The target is the anti-sigma factor antagonist from Streptosporangiaceae.

Target sequence: MFQADLTINDGIVVIQLSGDLDASSAPSFHEILQQAAGHSPERLCLAMHNLKYISSAGVRGLVFARQKMGDDVEVIVEGANESVAETIRLTGMEHALTIRSSFSG

Starting nanobody, numbered straight along the chain: EVQLVESGGGLVQAGGSLRLFCAASGFISSDFLTAWLRQAPGKRREWVALILFEGYMKYADSVKDRFTISRDNAKNTVSLQMNSLKPEDTAIYFCARLDPHGGNLWGQGTQVTVSS

Structure prediction before any mutation:
């Protein structure tokens, strides 16, 4: 089941993502991104540690996030698994976002 | 089983133009996106361009203002117009299509060779 949880701390908005980010969950992602933008953060972190999958609908959400936050806001992807990270790279989103690897030992 | 086929590659002089096409052998959801990538000999595969169903388009800095991605929804094809070609554009070009409901489809690639 897709879940997105928003937390705010000192100019940083963190959205914890879990499950599958696809056509069925994209509207929920869009809604929470609008909520995040309303806080006018300096940085937006998309924590993907528990995100299993991202489809083209999810990539569309990342494009929206980049556009909605504007050039002044750093948009960070943290903890994406290999499959999710590959999709982000194949679609060129790594050039619009700051990508952090998942935990390593 | 749906297959992607790239076409339009070939040999061209520096400064010339080519148009690549990405077509599907069967039905693909209309809500997909298409990415073009390329791989030169001995190099890692690199992203070239993206088009979303809604028409959002993005290009790698190295090809911006020289390449134009477009789609024909009626024919379920995407094309890449490549102008002002340079020897460093020489590569195998691949299209990838990502279905919002499922997995990724890859083509076999089409060779583009730009001679000086």
């Amino acid at each position: 089941m897709f879940q997105a949880d928003l937390t705010i701390n000192d100019g940083i908005v963190v959205i914890q993502l879990s499950g599958d980010l696809d056509a069925s969950s994209a509207p929920s992602f869009h809604e929470i991104l609008q909520q995040a933008a309303g806080h006018s953060p300096e940085r937006l972190c998309l924590a993907m540690h528990n995100l299993k999958y991202i489809s083209s609908a999810g990539v569309r959400g990342l494009v929206f996030a980049r556009q909605k936050m504007g050039d002044d806001v750093e948009v960070i992807v943290e903890g994406a698994n290999e499959s999710v990270a590959e999709t982000i790279r194949l679609t060129g989103m790594e050039h619009a976002l700051t990508i952090r690897s998942s935990f390593s030992g | 089983e749906v297959q992607l086929v790239e076409s339009g590659g070939g040999l061209v002089q520096a400064g010339g133009s080519l148009r690549l096409f990405c077509a599907a052998s069967g039905f693909i959801s209309s809500d997909f996106l298409t990415a073009w990538l390329r791989q030169a000999p001995g190099k890692r595969r690199e992203w070239v361009a993206l088009i979303l169903f809604e028409g959002y388009m993005k290009y790698a800095d190295s090809v911006k203002d020289r390449f134009t991605i477009s789609r024909d929804n009626a024919k379920n094809t995407v094309s890449l117009q490549m102008n002002s070609l340079k020897p460093e554009d020489t590569a195998i070009y691949f299209c990838a299509r990502l279905d919002p409901h499922g997995g990724n489809l890859w083509g076999q690639g089409t060779q583009v060779t730009v001679s000086s």

Every structure and binding outcome here comes from computation, and nothing was measured.

## Mutant 1: G103→T

We begin in the binder's CDR3, where G103 only grazes the target's Y53. Threonine here is predicted to be harmless but no help, so the starting design remains the running best.

T103 finds no lasting partner. The binder's A96 picks up target L90, while its L98 and P100 lose backbone hydrogen bonds to target S56 and A23. Perhaps these changes cancel.

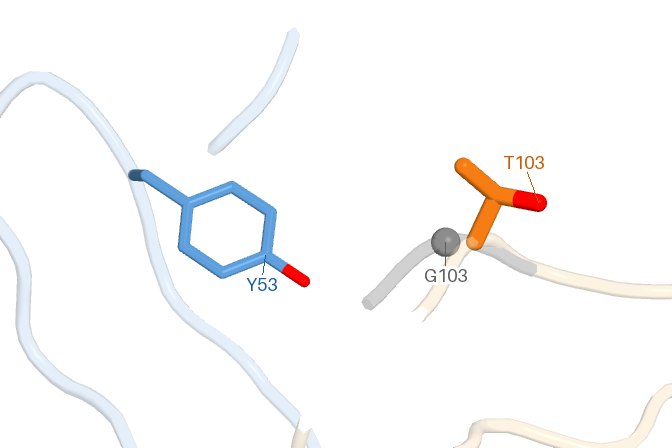
G103→T near target Y53, with the old side chain gray, the new one orange and target residues blue. The close-ups each come from a single predicted structure, whose polar contacts are dashed; the text counts only contacts that most of the models share.

## Mutant 2: F32→N/L33→I/L98→Y/G103→Y

In CDR1, F32 has no stable contact, and L33 rests against target S56, V59 and T91. In CDR3, L98 hydrogen-bonds through its backbone to target S56, and G103 skims target Y53.

This mutant is expected to be a weaker binder, and we drop it. It has no reliable placement on the target. The added tyrosines may crowd the interface, but we have no contacts to check that against.

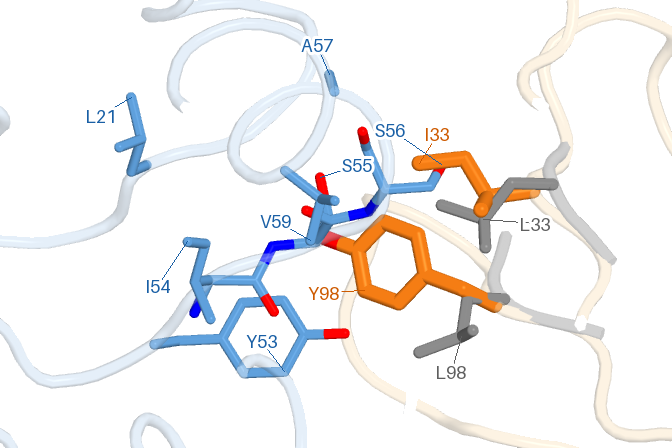
L98→Y and L33→I, laid onto the earlier pose, with target residues including Y53, S56 and V59.

## Mutant 3: H101→Y

H101, in CDR3, lies against A23 in a target loop. Tyrosine is predicted to strengthen binding, and this mutant becomes the running best.

Y101 covers the same alanine, and the binder's D99 gains a backbone-to-backbone hydrogen bond with target S56. The larger, less polar ring may sit better on alanine's methyl group and help settle CDR3.

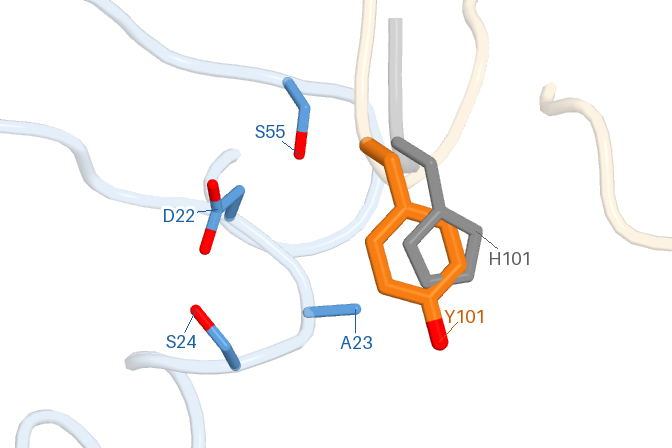
H101→Y beside target D22, A23, S24 and S55.

## Mutant 4: F32→Y/L98→Q/P100→K

F32 still has no regular partner. L98 touches target S56 and bonds to it through the backbone, while P100 makes backbone hydrogen bonds to target A23 and S55.

The mutant is predicted to bind more tightly and takes over as the running best.

The binder shifts position. Y32 brushes target S56, Q98 meets target Y53 and T87 and hydrogen-bonds to the backbone of target I54, and K100 leans on target Y53. The binder's D99 loses its bond to target S56, but the unchanged D31 now hydrogen-bonds to target S55 and S56. This polar network plausibly explains the gain, though no single mutation can take the credit.

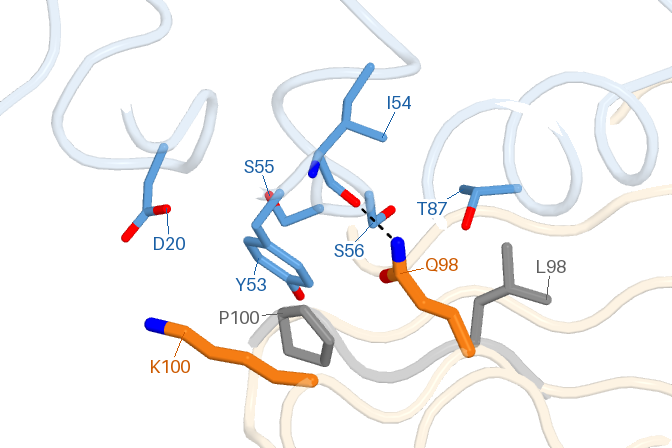
L98→Q and P100→K near target Y53, I54 and T87, with the old binder laid onto the new pose.

## Mutant 5: D31→N/L33→Y/N104→T

CDR1's D31 now hydrogen-bonds to target S55, S56 and A57, where a helix begins. L33 touches target S56 and V59, and CDR3's N104 hydrogen-bonds to target E86.

Together these mutations are predicted to be harmful, and we leave them behind.

Y33 reaches target T87 and T91, and T104 keeps the bond to target E86, but N31 holds nothing consistently. The start of a helix exposes backbone NH groups that suit a negative charge, so neutral asparagine may be a poor substitute.

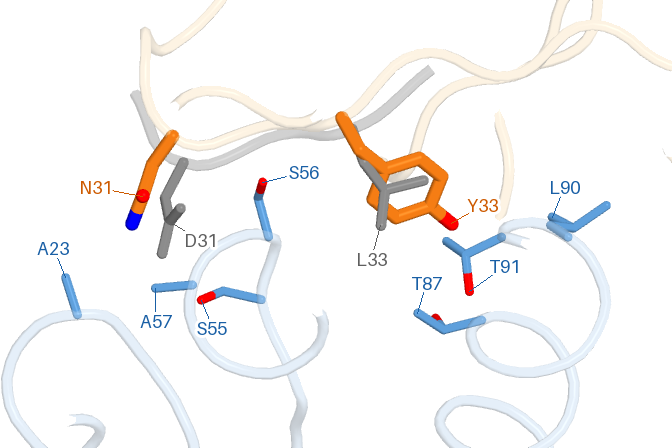
L33→Y and D31→N, with target residues including S55, S56, A57 and T91.

## Mutant 6: Y56→F

The binder's Y56, in CDR2, lies against R60 and V63 on a target helix. Removing its hydroxyl is predicted to leave binding about the same, and the running best keeps tyrosine.

F56 makes the same contacts, which suggests that the ring does the work.

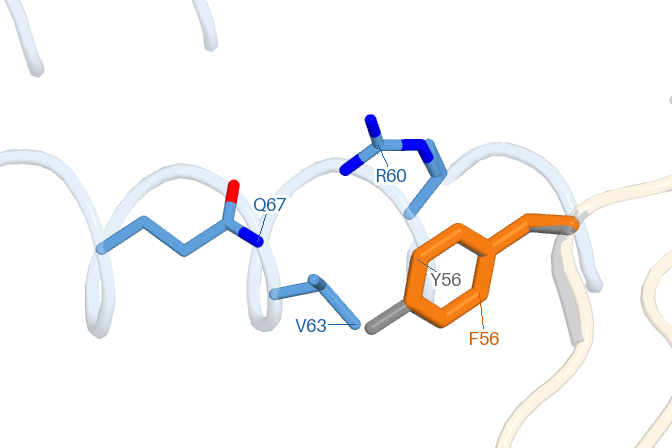
Y56→F beside target R60, V63 and Q67.

## Mutant 7: D31→T/A96→S/N104→P

D31 holds target S55 through A57, while in CDR3, A96 touches target L90 and N104 bonds to target E86.

We get what is expected to be a much weaker binder, with no dependable pose, and discard it. Chemistry offers possible reasons: threonine lacks aspartate's charge, serine puts a hydroxyl beside a leucine, and proline cannot donate a hydrogen bond.

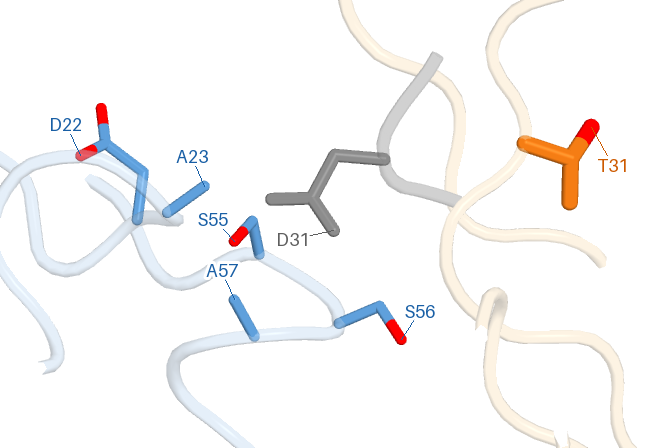
D31→T, laid onto the earlier pose, near target A23, S55, S56 and A57.

## Mutant 8: D31→Y/L52→V/E54→Q/Y56→L

D31, with its bonds to the start of the target helix, changes along with part of CDR2. There L52 touches target V59 and R60, E54 touches R60, and Y56 covers R60 and V63.

The combination is predicted to weaken binding sharply, so the running best stands. No trustworthy complex emerges. Removing acidic groups while shrinking the hydrophobic side chains may leave too little to hold that helix.

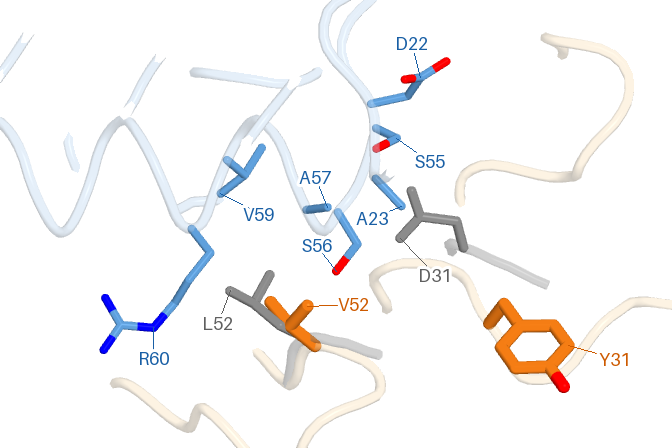
D31→Y and L52→V, laid onto the earlier pose, near target S55, S56, V59 and R60.

## Mutant 9: D31→L/K58→H/Q98→M

Besides D31 at target S55 through A57, we change CDR2's K58, which skims target T91 and G92, and Q98, which bonds to the backbone of target I54.

This mutant is predicted to bind far more weakly and is set aside.

The binder moves, leaving L31 just brushing target S56 and H58 just brushing target G92. M98 lies against target S55, S56 and T87 without glutamine's hydrogen bond. Greasy side chains probably cannot satisfy this polar patch.

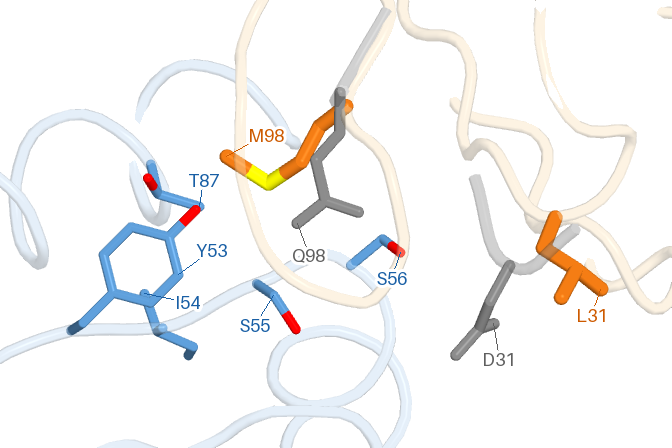
Q98→M and D31→L near target I54, S55 and S56, with the old binder laid onto the new pose.

## Mutant 10: F53→D/E54→D/K58→L

All of these sit in CDR2. F53 bonds through its backbone to target S56, E54 lies along target R60, and K58 lightly touches target T91 and G92.

The set is predicted to weaken binding, and we do not keep it.

Yet the binder's D53 adds a side-chain hydrogen bond to target S56, and D54 forms a salt bridge with target R60. Against that, L58 merely grazes target V63, and D31 loses its backbone bond to target S56. The new polar contacts may come at the expense of the fit in CDR1.

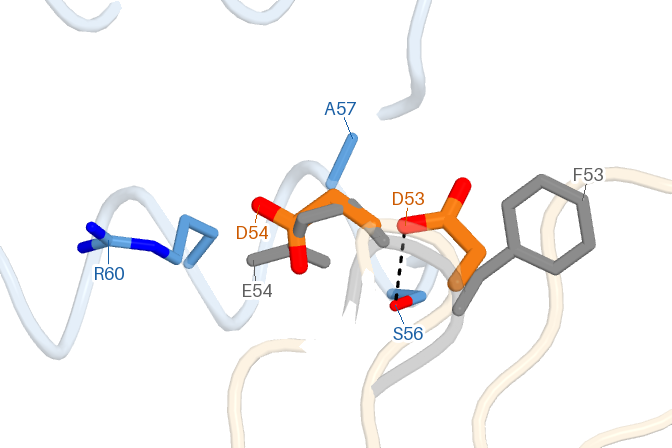
F53→D and E54→D beside target S56, A57 and R60.

## Mutant 11: Y32→L/F53→Y/Y56→H/K100→R

The binder's Y32 brushes target S56, and its F53 makes a backbone bond to that serine. Its Y56 covers target R60 and V63, and K100 leans on target Y53.

These mutations are predicted to be very harmful, leaving the running best unchanged.

Binder positions 32 and 53 behave as before, but H56 loses its hold and R100 hardly reaches the target's tyrosine. The loss of nonpolar contact at both sites is a likely cause.

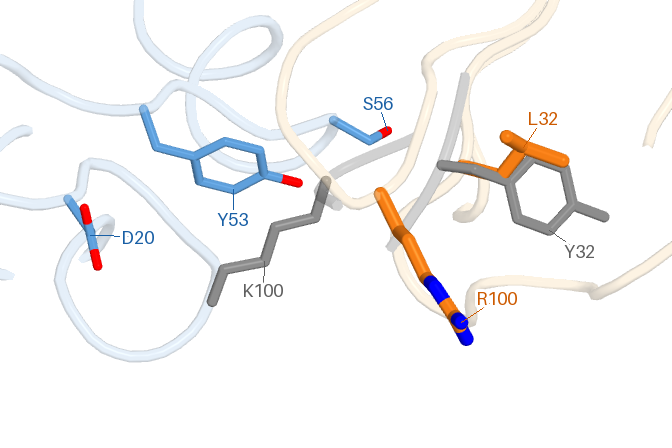
K100→R and Y32→L with target D20, Y53 and S56.

## Mutant 12: F53→D/Y56→F/M57→T/G102→K

Again we change F53, whose backbone bonds to target S56, and Y56, which covers target R60 and V63. M57 in CDR2 and G102 in CDR3 have no persistent contacts.

This one is expected to be a stronger binder, and it becomes the running best.

D53 and F56 preserve the old contacts, while T57 and K102 make no lasting ones. The binder's Q98 gains a hydrogen bond to the backbone of target S56, and L33 lets go of that serine. These small changes do not clearly explain the gain, especially as Y56→F alone was neutral and F53→D also appeared in mutant 10.

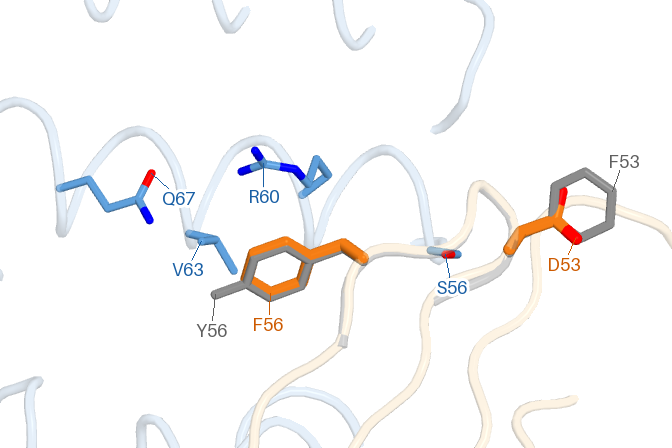
Y56→F and F53→D beside target S56, R60, V63 and Q67.

## Mutant 13: Y32→M/L50→Y/E54→F/N104→K

Y32 skims target S56, and CDR2's L50 touches target T91. In the running best, E54 forms a salt bridge with target R60, and N104 rests against target E86.

The mutant is predicted to bind much more weakly, and we move on without it.

M32 still skims the serine, Y50 adds target V59, and K104 gains a salt bridge with target E86. However, F54 cannot pair with the arginine's charge, and D31 loses hydrogen bonds to target A23, S55 and A57. Those losses probably outweigh the gains.

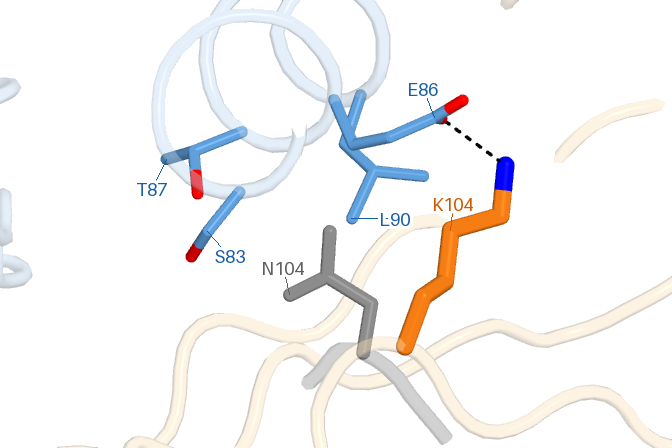
N104→K with target S83, E86, T87 and L90.

## Mutant 14: L33→S/L52→P/E54→R/F56→L

L33 sits against target V59 and L90. In CDR2, L52 touches target V59 and R60, E54 pairs with R60, and F56 covers R60 and V63.

This combination is predicted to weaken binding greatly and is dropped. No credible pose is found. Serine removes hydrophobic surface, proline may distort CDR2, and arginine would face the target's own positive charge at R60.

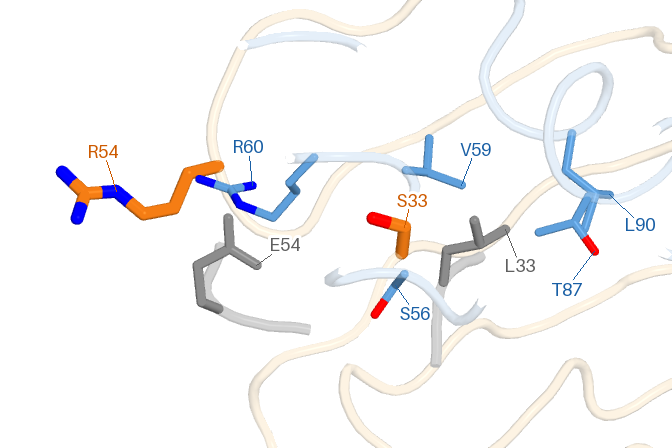
L33→S and E54→R with target residues including V59, R60 and L90.

## Mutant 15: D31→Y/L33→I/K58→I/N104→F

D31 bonds to target A23 and S55 through A57, and L33 touches target V59 and L90. K58 now hydrogen-bonds to the backbone of target G92, and N104 meets target E86.

The result is expected to be a far weaker binder, so the running best holds.

Y31 and I58 have no stable partners, and I33 touches target S56 instead. F104 spreads over target E86, T87 and L90, but the binder's A35 and W47 lose that leucine. The ring may displace existing contacts just as the polar anchors disappear.

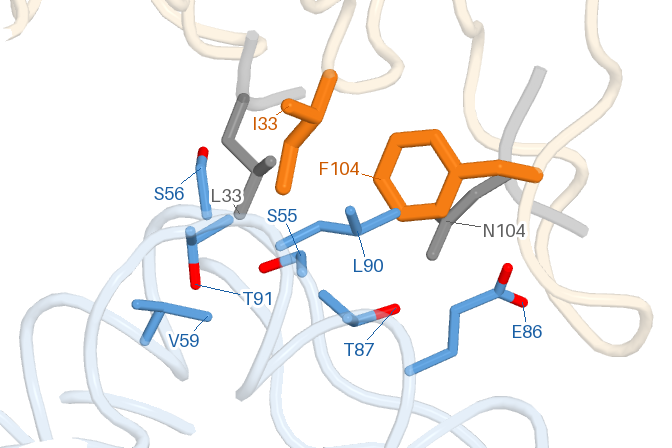
N104→F and L33→I with target residues including S56, V59, E86 and L90.

## Mutant 16: L33→F/E54→I/A96→V/N104→I

L33 and A96 both touch target L90, with L33 also reaching V59. E54 pairs with target R60, and N104 lies against target E86.

The mutant is predicted to bind more weakly and is not carried forward.

F33 moves to target T87 and T91, and I54 touches target R60 without a salt bridge. I104 reaches target L90, but V96, A35 and W47 lose their packing against it. That leucine's pocket seems to need a close fit more than extra hydrophobic bulk.

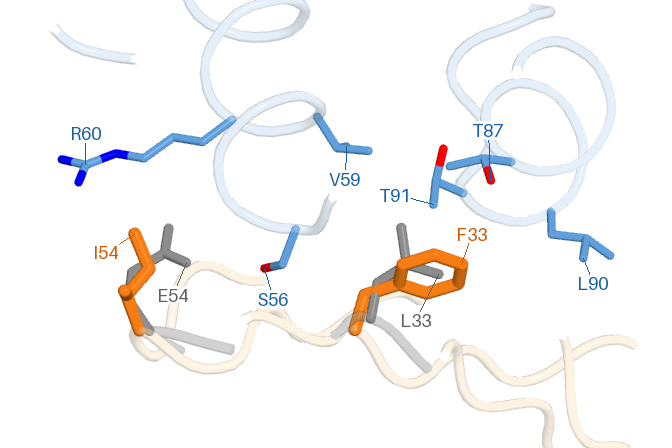
L33→F and E54→I with target residues including R60, T87, L90 and T91.

## Mutant 17: E54→D/K58→R/G103→T

E54 both lies along target R60 and pairs with its charge. K58 bonds to the backbone of target G92, and G103 has no regular contact.

These mutations are predicted to be harmful, and the running best stays.

D54 keeps the salt bridge but loses the packing, R58 bonds to the backbone of target T91 and G92, and T103 grazes target S83. Glutamate's extra length may matter, although the contacts do not settle the cause.

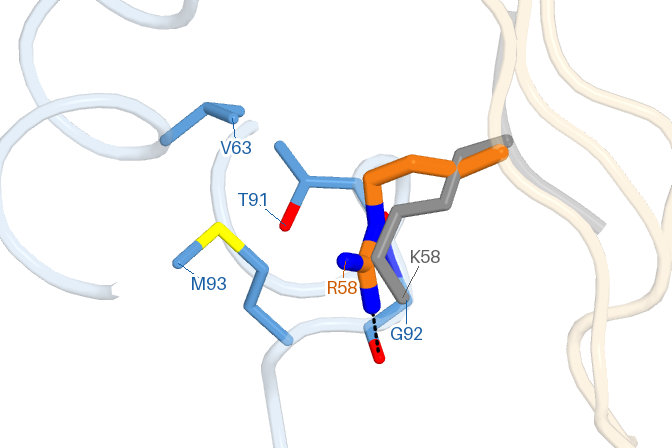
K58→R beside target V63, T91, G92 and M93.

## What this target wants

The best design overall is mutant 12, which is expected to be a much stronger binder than the start and has a confidently predicted interface. It carries F32→Y/F53→D/Y56→F/M57→T/L98→Q/P100→K/H101→Y/G102→K.

Final sequence: EVQLVESGGGLVQAGGSLRLFCAASGFISSDYLTAWLRQAPGKRREWVALILDEGFTKYADSVKDRFTISRDNAKNTVSLQMNSLKPEDTAIYFCARQDKYKGNLWGQGTQVTVSS

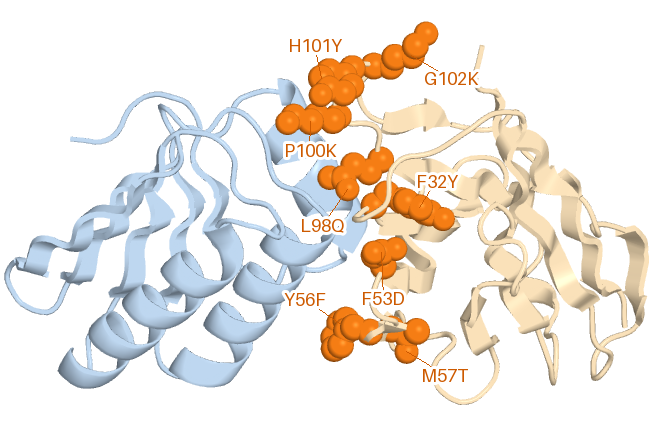
The final complex, with the target pale blue, the binder pale orange and side chains that differ from the start as orange spheres.

The predictions favor hydrogen-bonding partners around target I54 through A57, supplied by the binder's D31, Q98 and the backbone of position 53. Every mutant replacing D31 fared worse, though each carried other mutations too. Nearby, they favor tyrosine at binder position 101, the only gain traced to a single mutation, and K100, which ends up against target Y53 with a salt bridge to target D20.

Along target V59, R60 and V63, they favor leucine at binder position 52, glutamate at 54, and phenylalanine or tyrosine at 56. Around target L90 and T91, they favor a snug hydrophobic pocket built from the binder's L33, A35, L50 and A96 and the framework's L37, W47 and W106. At its rim, the binder's K58 bonds to target G92, and N104 meets target E86.

The mutations to avoid, judging from combinations predicted to weaken binding, are those that remove the charge at binder position 31, shorten or neutralize E54, take away the six-membered ring at 56, or resize the residues around target L90. A new salt bridge or a broader contact is not expected to help if it disturbs these anchors.